# Side-chain changes in a minibinder against an RNase H-like domain

The target was the reverse transcriptase/retrotransposon-derived protein RNase H-like domain-containing protein from Aspidochirotida.

Target sequence: MPKPTDIAAVQRFVGMVKYLSKFLPSLSDTCEPIRRLTHKDAKWSWGQDQDAAFKEVKRSVSSTPVLKYFDPQSETEGQGDASEKGIGFTLMQQGQPVTFSSRALTTAETRYSQIEKELLALIFGLEQNHQFTYGRKIKLWTDHKPLVSISKKQITTAPKRLQRLLLRLVQYDVDIV

Starting binder: QEYYDIFDVFEAILAAMEEGKSKDIPVRQYDEEAGEYIDYTLRLNYDKETDTHTLTQISETRN

This is the structural model for those sequences.
Amino acid sequence: MPKPTDIAAVQRFVGMVKYLSKFLPSLSDTCEPIRRLTHKDAKWSWGQDQDAAFKEVKRSVSSTPVLKYFDPQSETEGQGDASEKGIGFTLMQQGQPVTFSSRALTTAETRYSQIEKELLALIFGLEQNHQFTYGRKIKLWTDHKPLVSISKKQITTAPKRLQRLLLRLVQYDVDIV
Amino acid sequence: QEYYDIFDVFEAILAAMEEGKSKDIPVRQYDEEAGEYIDYTLRLNYDKETDTHTLTQISETRN
């Protein structure tokens, strides 16, 4: 996919990214340097920030099939994403996505802390994909490293909302990394 | 059968999500390493009760 060279091409690219943010909510932030070019008062300026954003969005959208069949014989992994307004989850095998799931956060959930939203995204993904995630070992990738240590603590030591989220996690055999 | 190219597929998914509809979307993509086309179908499912969209692949053929 070639780099956008005019406002119409940028608008199409931003529209595609807006769609993908329903499955990968952090992708909208990644696209912000390019999205700025669609602002009514913006002057066209395609520099290193736009190049980096474009490369990262393209990397996320892969040149292979968007999704693969689930393979019962392969290791199963997942990655959650959370933004101010939505959560998403990608089930993966062999570094390739198998399912995308997303939903908007409820009004109450938009007020959760970042770590609570990140944990909620993982739980959402496990529960949405229960037929694939229950009864097998699942590796969960996170950018939020405090979540790794929290997942290993006794549930009773966490704040009440985290306890309720962690209780939903216990039915799954997960390794958060 | 009419296939979507990868960049059109996202617009088709977006339109179905805006309408709150489930949809099967046939896609054709070129695998440069293998030197072949990949034909596959994506299924967008929408669950009204949870406001949840799920995207899965339901078939794949290489040519």
């Amino acid at each position: 996919m070639p780099k956008p060279t005019d406002i119409a091409a940028v608008q199409r690219f931003v529209g595609m990214v807006k769609y993908l943010s329903k499955f990968l909510p952090s992708l909208s932030d990644t696209c912000e340097p390019i999205r700025r070019l669609t602002h009514k008062d913006a002057k066209w300026s395609w520099g290193q920030d736009q190049d980096a954003a474009f490369k990262e969005v393209k990397r996320s959208v892969s040149s292979t099939p968007v999704l693969k069949y689930f393979d019962p014989q392969s290791e199963t992994e997942g990655q959650g994403d959370a933004s101010e307004k939505g959560i998403g989850f990608t089930l993966m095998q062999q570094g390739q996505p198998v399912t995308f799931s997303s939903r908007a956060l409820t009004t109450a959930e938009t007020r959760y802390s970042q770590i609570e939203k990140e944990l909620l995204a993982l739980i959402f993904g496990l529960e949405q994909n229960h037929q694939f995630t229950y009864g097998r070992k699942i590796k969960l990738w996170t950018d939020h490293k405090p979540l790794v240590s929290i997942s290993k603590k006794q549930i009773t030591t966490a704040p009440k909302r985290l306890q309720r989220l962690l209780l939903r996690l216990v039915q799954y055999d997960v390794d958060i990394v | 059968q009419e296939y979507y190219d990868i960049f059109d597929v996202f617009e088709a998914i977006l339109a179905a999500m805006e309408e709150g509809k489930s949809k099967d979307i046939p896609v054709r993509q070129y695998d440069e390493e293998a030197g072949e086309y990949i034909d596959y179908t994506l299924r967008l499912n929408y669950d009204k009760e949870t406001d949840t969209h799920t995207l899965t692949q339901i078939s794949e053929t290489r040519n």

Every structure and outcome described here was computed rather than measured in an assay.

## Gln57Leu

The binding outlook for Gln57Leu was likely positive. Gln57, in the binder's third strand, had rested against target Leu67 and Lys68 and hydrogen-bonded to the backbone of Tyr69. Leucine gave up that bond but lay against all three residues, while binder Phe10 gained contact with target Phe23. The added nonpolar contact may have outweighed the lost bond. This variant became the template, the best design so far and the basis for subsequent changes.

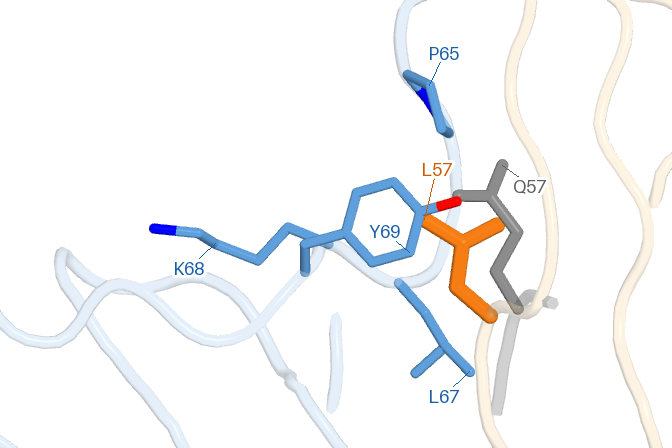
Gln57Leu beside target Leu67, Lys68 and Tyr69, with the old side chain gray, the new one orange and target residues blue. Dashes in these pictures mark polar contacts in a single prediction; only those that persist from model to model count as bonds in the text.

## Leu42Phe, Thr52Val and Leu57His

Predicted binding was greatly weakened by Leu42Phe, Thr52Val and Leu57His together. In the template, binder Leu42 in the second strand met target Val66 and Leu67, Thr52 in the third met Phe124, and Leu57 covered Leu67 through Tyr69. The variant could not be placed reliably on the target. The two new rings may have crowded the region around target Leu67, but no single change could be blamed. The template was retained.

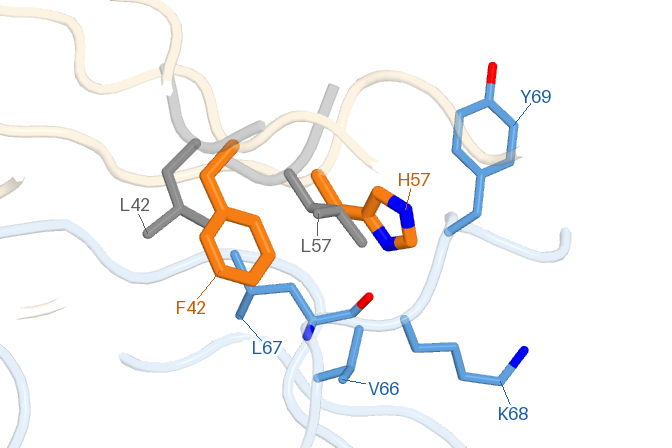
Leu57His and Leu42Phe with target Val66, Leu67, Lys68 and Tyr69.

## Lys23Ile, His53Tyr and Leu57Asn

Combining Lys23Ile, His53Tyr and Leu57Asn was predicted to make the binder bind better. Position 23, in its first strand, had no persistent target contact with either side chain. Tyr53 preserved the backbone-to-backbone hydrogen bond with target Ser102 and also leaned against that residue. Asn57 gave up contact with target Lys68, stayed against Leu67 and Tyr69, and formed a hydrogen bond to the Leu67 backbone.

Binder Thr54 gained hydrogen bonds to target Ser101 and Gln128, and Thr52 reached Arg103, although Phe10 lost Phe23. A better polar fit along the third strand was a plausible explanation, but the credit could not be divided. All three changes entered the template.

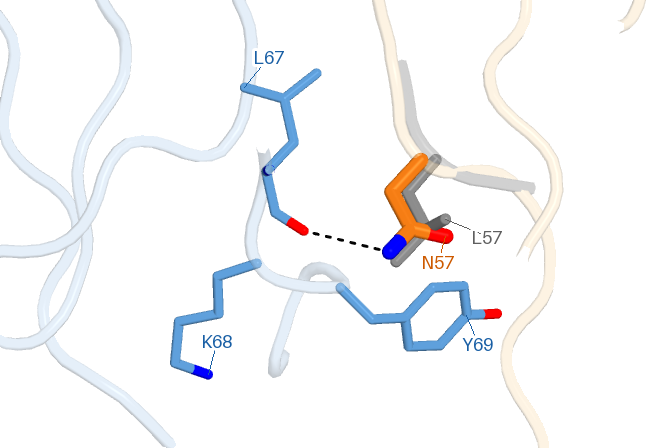
Leu57Asn beside target Leu67, Lys68 and Tyr69.

## Ser59Gly

For Ser59Gly, the outlook for binding was likely negative. Both residues, late in the binder's third strand, only grazed target Tyr69. Farther back, binder Thr52 exchanged target Arg103 for Gln128, Tyr53 no longer leaned on Ser102, and Thr56 lost Phe132. Glycine permits more backbone conformations and may have loosened the strand. The template kept serine.

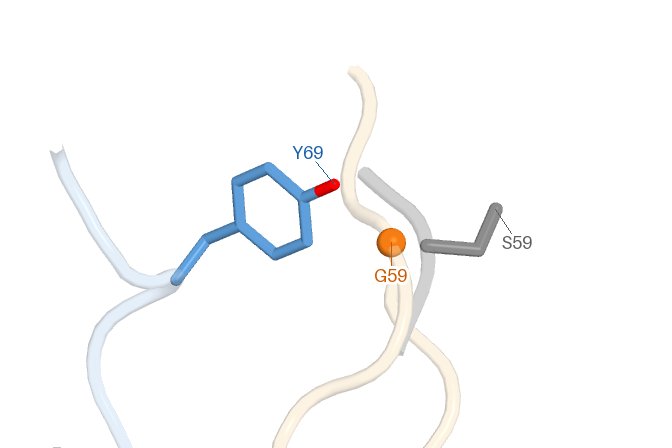
Ser59Gly near target Tyr69.

## Leu42Ile

With Leu42Ile, predicted binding was essentially unchanged from the template. Leucine had sat against target Val66 and Leu67, whereas isoleucine only brushed Leu67. Binder Leu55 shifted from target Leu67 to Phe23, and Phe7 lost Lys58. The hydrophobic patch seemed able to rearrange around a differently branched side chain of equal size. The change was not adopted.

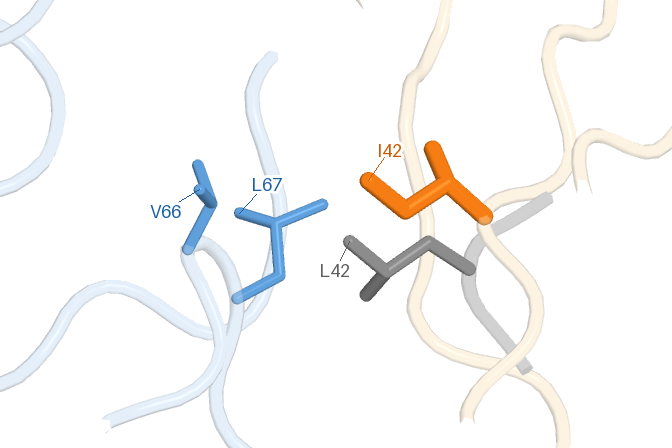
Leu42Ile with target Val66 and Leu67.

## Gln29Glu

Gln29Glu was expected to make the binder bind worse. From the first strand, Gln29 had hydrogen-bonded to the backbone of target Thr64; glutamate made only glancing contact with Thr64 and Pro65. An amide can donate a hydrogen bond to a backbone carbonyl, while a charged carboxylate cannot, which probably explained the difference between these similarly shaped residues. Glutamine stayed.

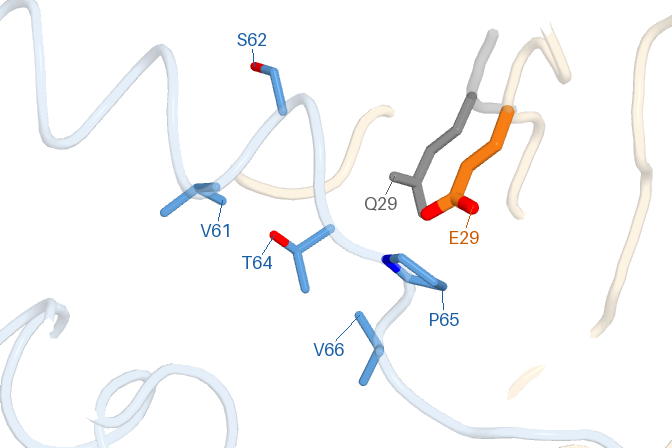
Gln29Glu beside target Val61, Ser62, Thr64, Pro65 and Val66.

## Asp8Met, Tyr40Ser and Asp51Leu

The outlook for Asp8Met, Tyr40Ser and Asp51Leu together was likely strongly negative. Asp8, in the binder's first helix, had skimmed target Met1, and methionine found no lasting partner. Position 51, in the third strand, remained at the fringe of target Ser102, Arg103 and Ala104. In the second strand, Tyr40 had lain against target Pro65, a contact that serine lost.

Aromatic rings pair well with proline, making Tyr40Ser a reasonable suspect, though it was never tested alone and several contacts elsewhere also shifted. The template stood.

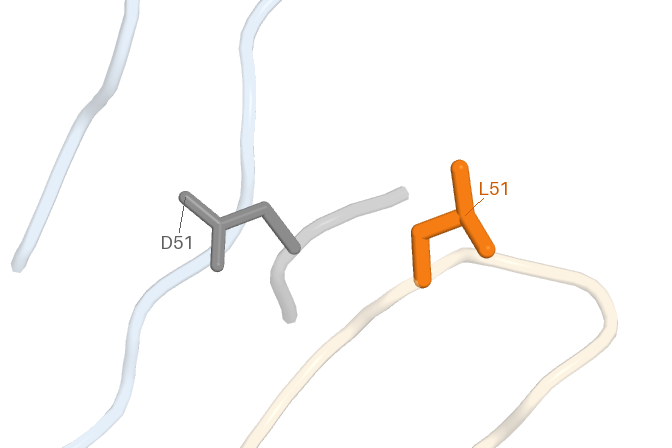
Asp51Leu, with the old binder superimposed on the new pose and no target residue near enough to be drawn.

## Phe7Tyr

Predicted binding for Phe7Tyr stayed about level with the template. Phe7, in the first helix, had contacted target Met1, Met16, Lys58 and Val61, and tyrosine preserved all but Lys58. The site apparently accommodated a hydroxyl on the ring without benefiting from it. Phenylalanine was retained.

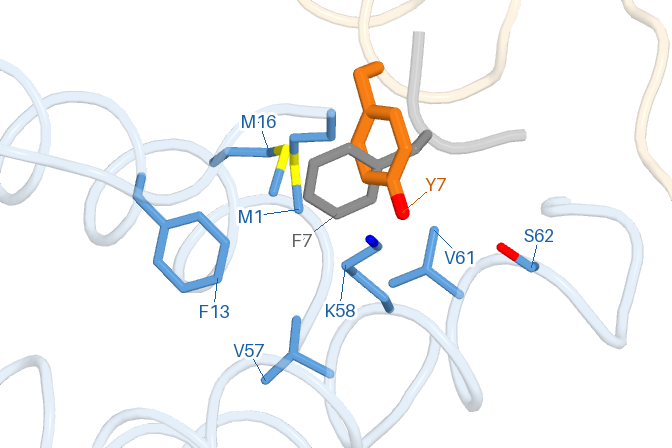
Phe7Tyr among target Met1, Met16, Lys58 and Val61.

## Phe7Leu

Phe7Leu was predicted to make the binder hold the target less well. Leucine still reached target Met1 and Met16 but lost both Lys58 and Val61, and several third-strand contacts shifted. Since tyrosine had also lost Lys58 with no evident penalty, the comparison pointed to the ring's bulk and its reach to Val61. The template again kept Phe7.

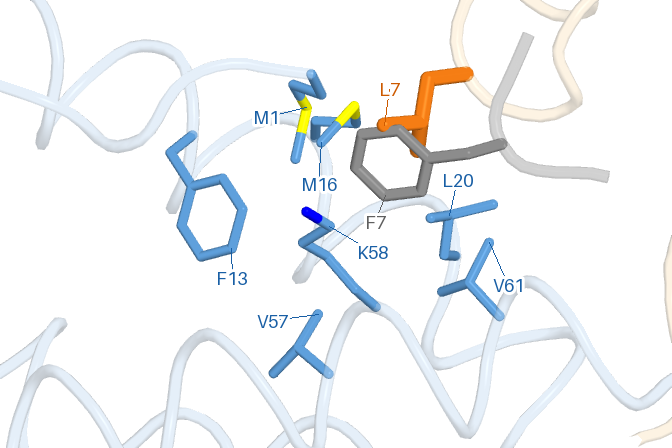
Phe7Leu among target Met1, Met16, Lys58 and Val61.

## Asn57Arg

Asn57Arg had a likely very unfavorable effect on binding. Like asparagine, arginine hydrogen-bonded to the backbone of target Leu67 and contacted Leu67 and Tyr69, so the local contacts did not explain the result. Elsewhere, binder Thr54 lost its bond to target Ser101, and contacts with Ser102 and Arg103 fell away. A long cationic side chain near target Lys68 may have been awkward to accommodate. Asparagine remained.

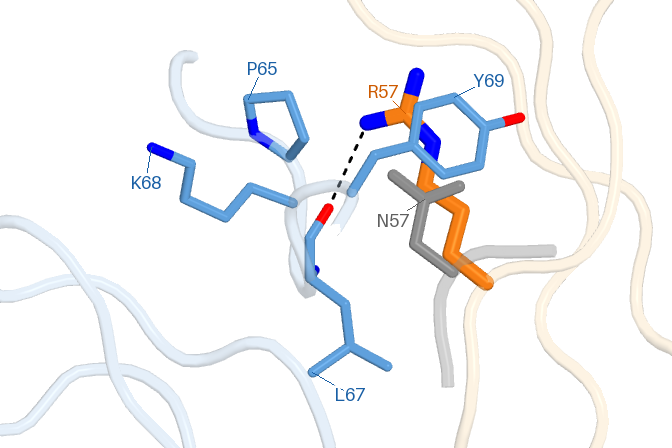
Asn57Arg with target Pro65, Leu67, Lys68 and Tyr69.

## Ile38Lys

Predicted binding fell far below that of the template with Ile38Lys. Ile38, in the second strand, had only lightly touched target Pro65, and lysine made no sustained contact. Binder Thr54 also lost its bond to target Gln128, among other third-strand shifts. So small a local loss hardly accounted for the effect; the β-branched isoleucine may also have supported the binder's own sheet. The change was discarded.

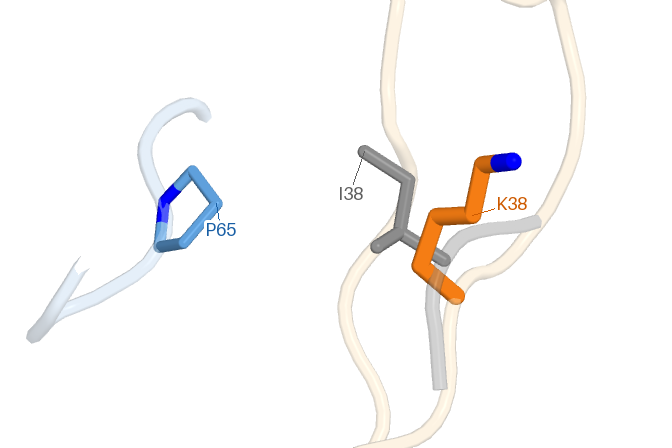
Ile38Lys near target Pro65.

## Thr54Asn

With Thr54Asn, the binder was expected to bind much as before. Threonine had hydrogen-bonded to target Ser101 and Gln128. Asparagine kept the Ser101 bond, formed another with Asn129 and rested against Gln128. This polar patch seemed to offer alternative partners for a small hydrogen-bonding side chain. Threonine stayed in the template.

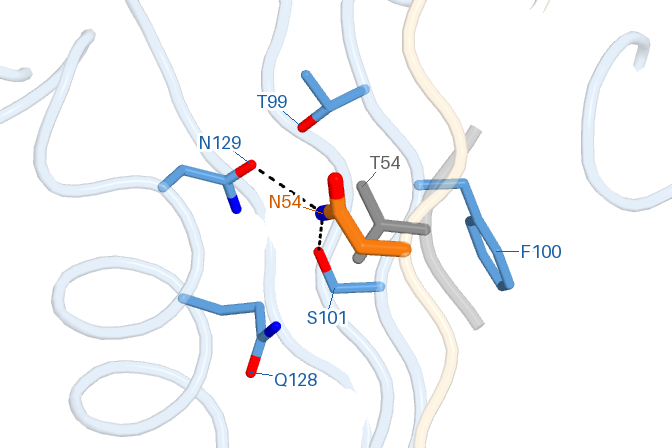
Thr54Asn with target Ser101, Gln128 and Asn129.

## Leu55Ile

The binding outlook for Leu55Ile was likely neutral. Both residues, midway along the third strand, lay against target Leu67 and made a backbone-to-backbone hydrogen bond with Phe100. Either isomer apparently supplied enough hydrophobic surface, and the template was left as it was.

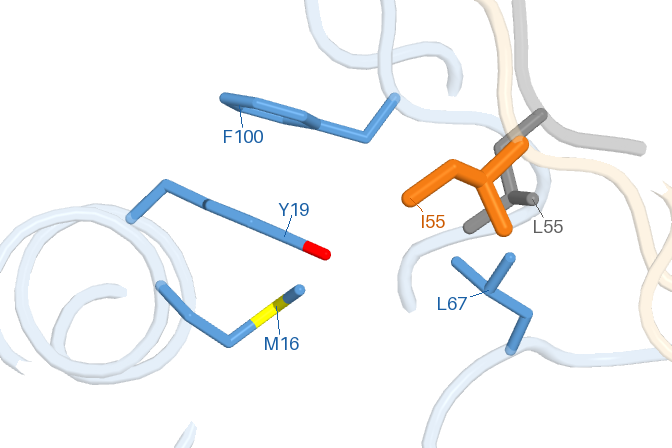
Leu55Ile with target Met16, Tyr19, Leu67 and Phe100.

## Ile6Tyr, Ile38Phe and Asn57Tyr

Predicted binding dropped sharply with Ile6Tyr, Ile38Phe and Asn57Tyr. In the template, Ile6 of the first helix sat against target Val61 and Val66, Ile38 bordered Pro65, and Asn57 bonded to the Leu67 backbone. No dependable arrangement of the complex emerged for the variant. Three added rings along one stretch of the target may have been too bulky, although their separate effects were unknown. None was carried forward.

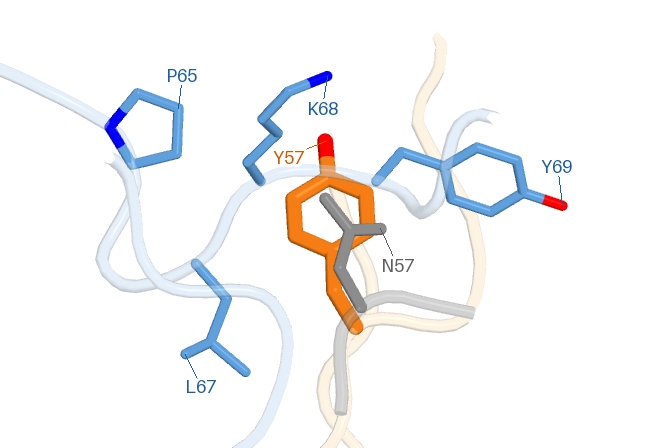
Asn57Tyr with target Pro65, Leu67, Lys68 and Tyr69.

## Leu55Ala

Leu55Ala was predicted to make binding poorer. Alanine preserved the backbone hydrogen bond with target Phe100 but no longer reached Leu67. Read alongside Leu55Ile, this suggested that strand pairing was only part of the position's contribution, and that it also needed a sizable nonpolar side chain. Leucine was kept.

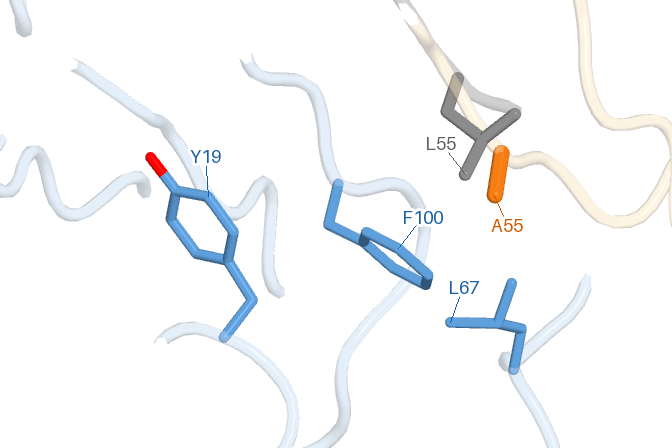
Leu55Ala with target Tyr19, Leu67 and Phe100.

## Phe10Ile, Tyr40Trp and Ile58Glu

For Phe10Ile, Tyr40Trp and Ile58Glu, the outlook was likely markedly negative. Phe10 in the first helix had contacted target Met16, Tyr40 had covered Pro65, and Ile58 in the third strand had grazed Tyr69. The variant's position on the target was too uncertain to assign new contacts, leaving it unclear whether the lost ring, the larger ring or the added charge mattered most. The template was unchanged.

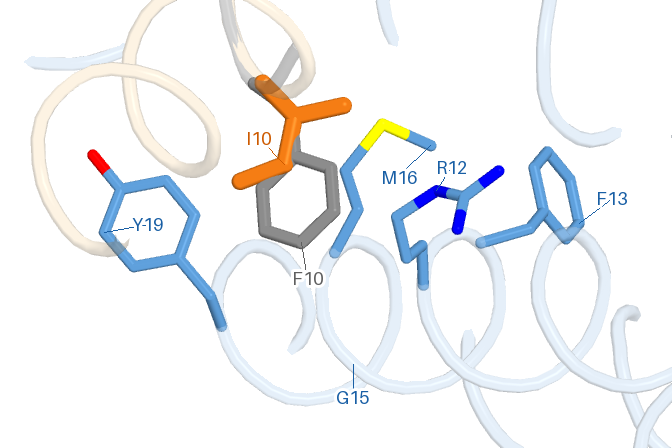
Phe10Ile, with the variant superimposed on the earlier design's pose, near target Gly15, Met16 and Tyr19.

## Phe10Leu, Gln29Glu and Ile58Val

Predicted binding was much weaker than the template's with Phe10Leu, Gln29Glu and Ile58Val. Leu10 kept target Met16 and added Tyr19 and Leu20, while Val58 remained marginal to Tyr69. Glu29 again lacked the bond to the Thr64 backbone. Gln29Glu alone had carried a smaller predicted penalty, so the other changes probably added to it, despite leucine's extra contacts. The variant was set aside.

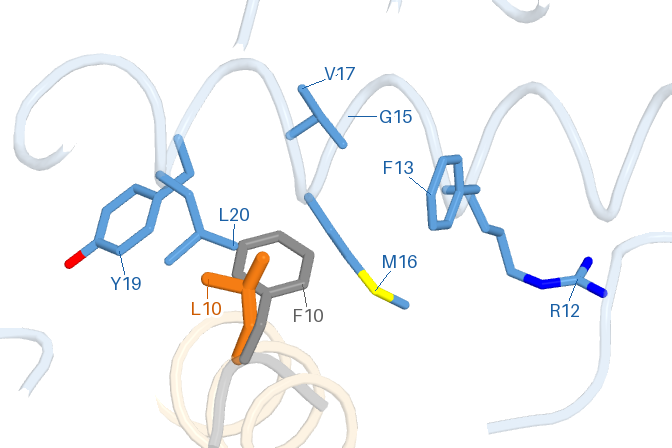
Phe10Leu with target Met16, Tyr19 and Leu20.

## Val9Ala

Val9Ala was predicted to make the binder bind far better. Neither residue at this first-helix position made a stable target contact. However, neighboring Phe10 gained target Phe23 and Val66, and binder Leu14 reached Met16. Alanine favors helices more than valine does, and it may have steadied the helix or let it settle closer.

Binder Thr52, Tyr53 and Thr56 lost their contacts with target Arg103, Ser102 and Phe132, respectively. The same losses had accompanied Ser59Gly and Phe7Leu, so they were probably not decisive in those variants. Val9Ala entered the template.

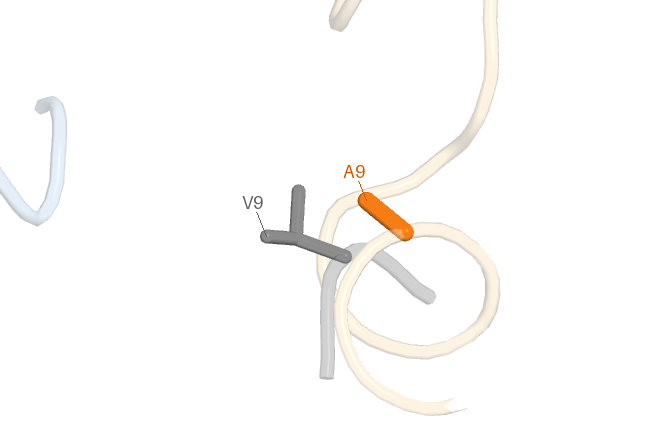
Val9Ala, with no target residue close enough to be drawn.

## What the target wants from a binder

The best design carried Val9Ala, Lys23Ile, His53Tyr and Gln57Asn. Its interface was modelled with confidence, and its predicted binding far exceeded that of the starting binder.

Final binder: QEYYDIFDAFEAILAAMEEGKSIDIPVRQYDEEAGEYIDYTLRLNYDKETDTYTLTNISETRN

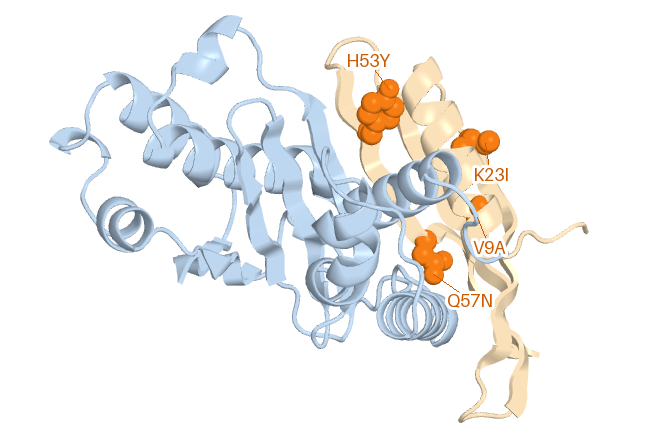
The final complex, with the target pale blue, the binder pale orange and the side chains that differ from the start shown as orange spheres.

The predictions favored a hydrophobic helix face, with binder Ile6, Phe7, Phe10, Leu14 and Met17 covering target Met16, Tyr19, Leu20, Phe23, Val61 and Val66. Position 7 did best with an aromatic ring, and position 9, outside the interface, with alanine rather than valine.

Along the third strand, they favored backbone pairing of binder positions 53 and 55 with target Ser102 and Phe100. Position 54 suited a small polar residue bonding to Ser101, and position 55 needed leucine or isoleucine against Leu67. At position 57, the favored design had asparagine bonded to the Leu67 backbone, though leucine had also surpassed glutamine.

Around the target's Thr64 to Leu67 loop, the favored binder offered a hydrogen-bond donor at position 29, Ile38 and Tyr40 against Pro65, and leucine or isoleucine at position 42.

The predictions argued against glutamate at 29, lysine at 38, arginine at 57, glycine at 59, and smaller side chains at 7 or 55. Adding several rings around that loop was also disfavored, though only in combinations.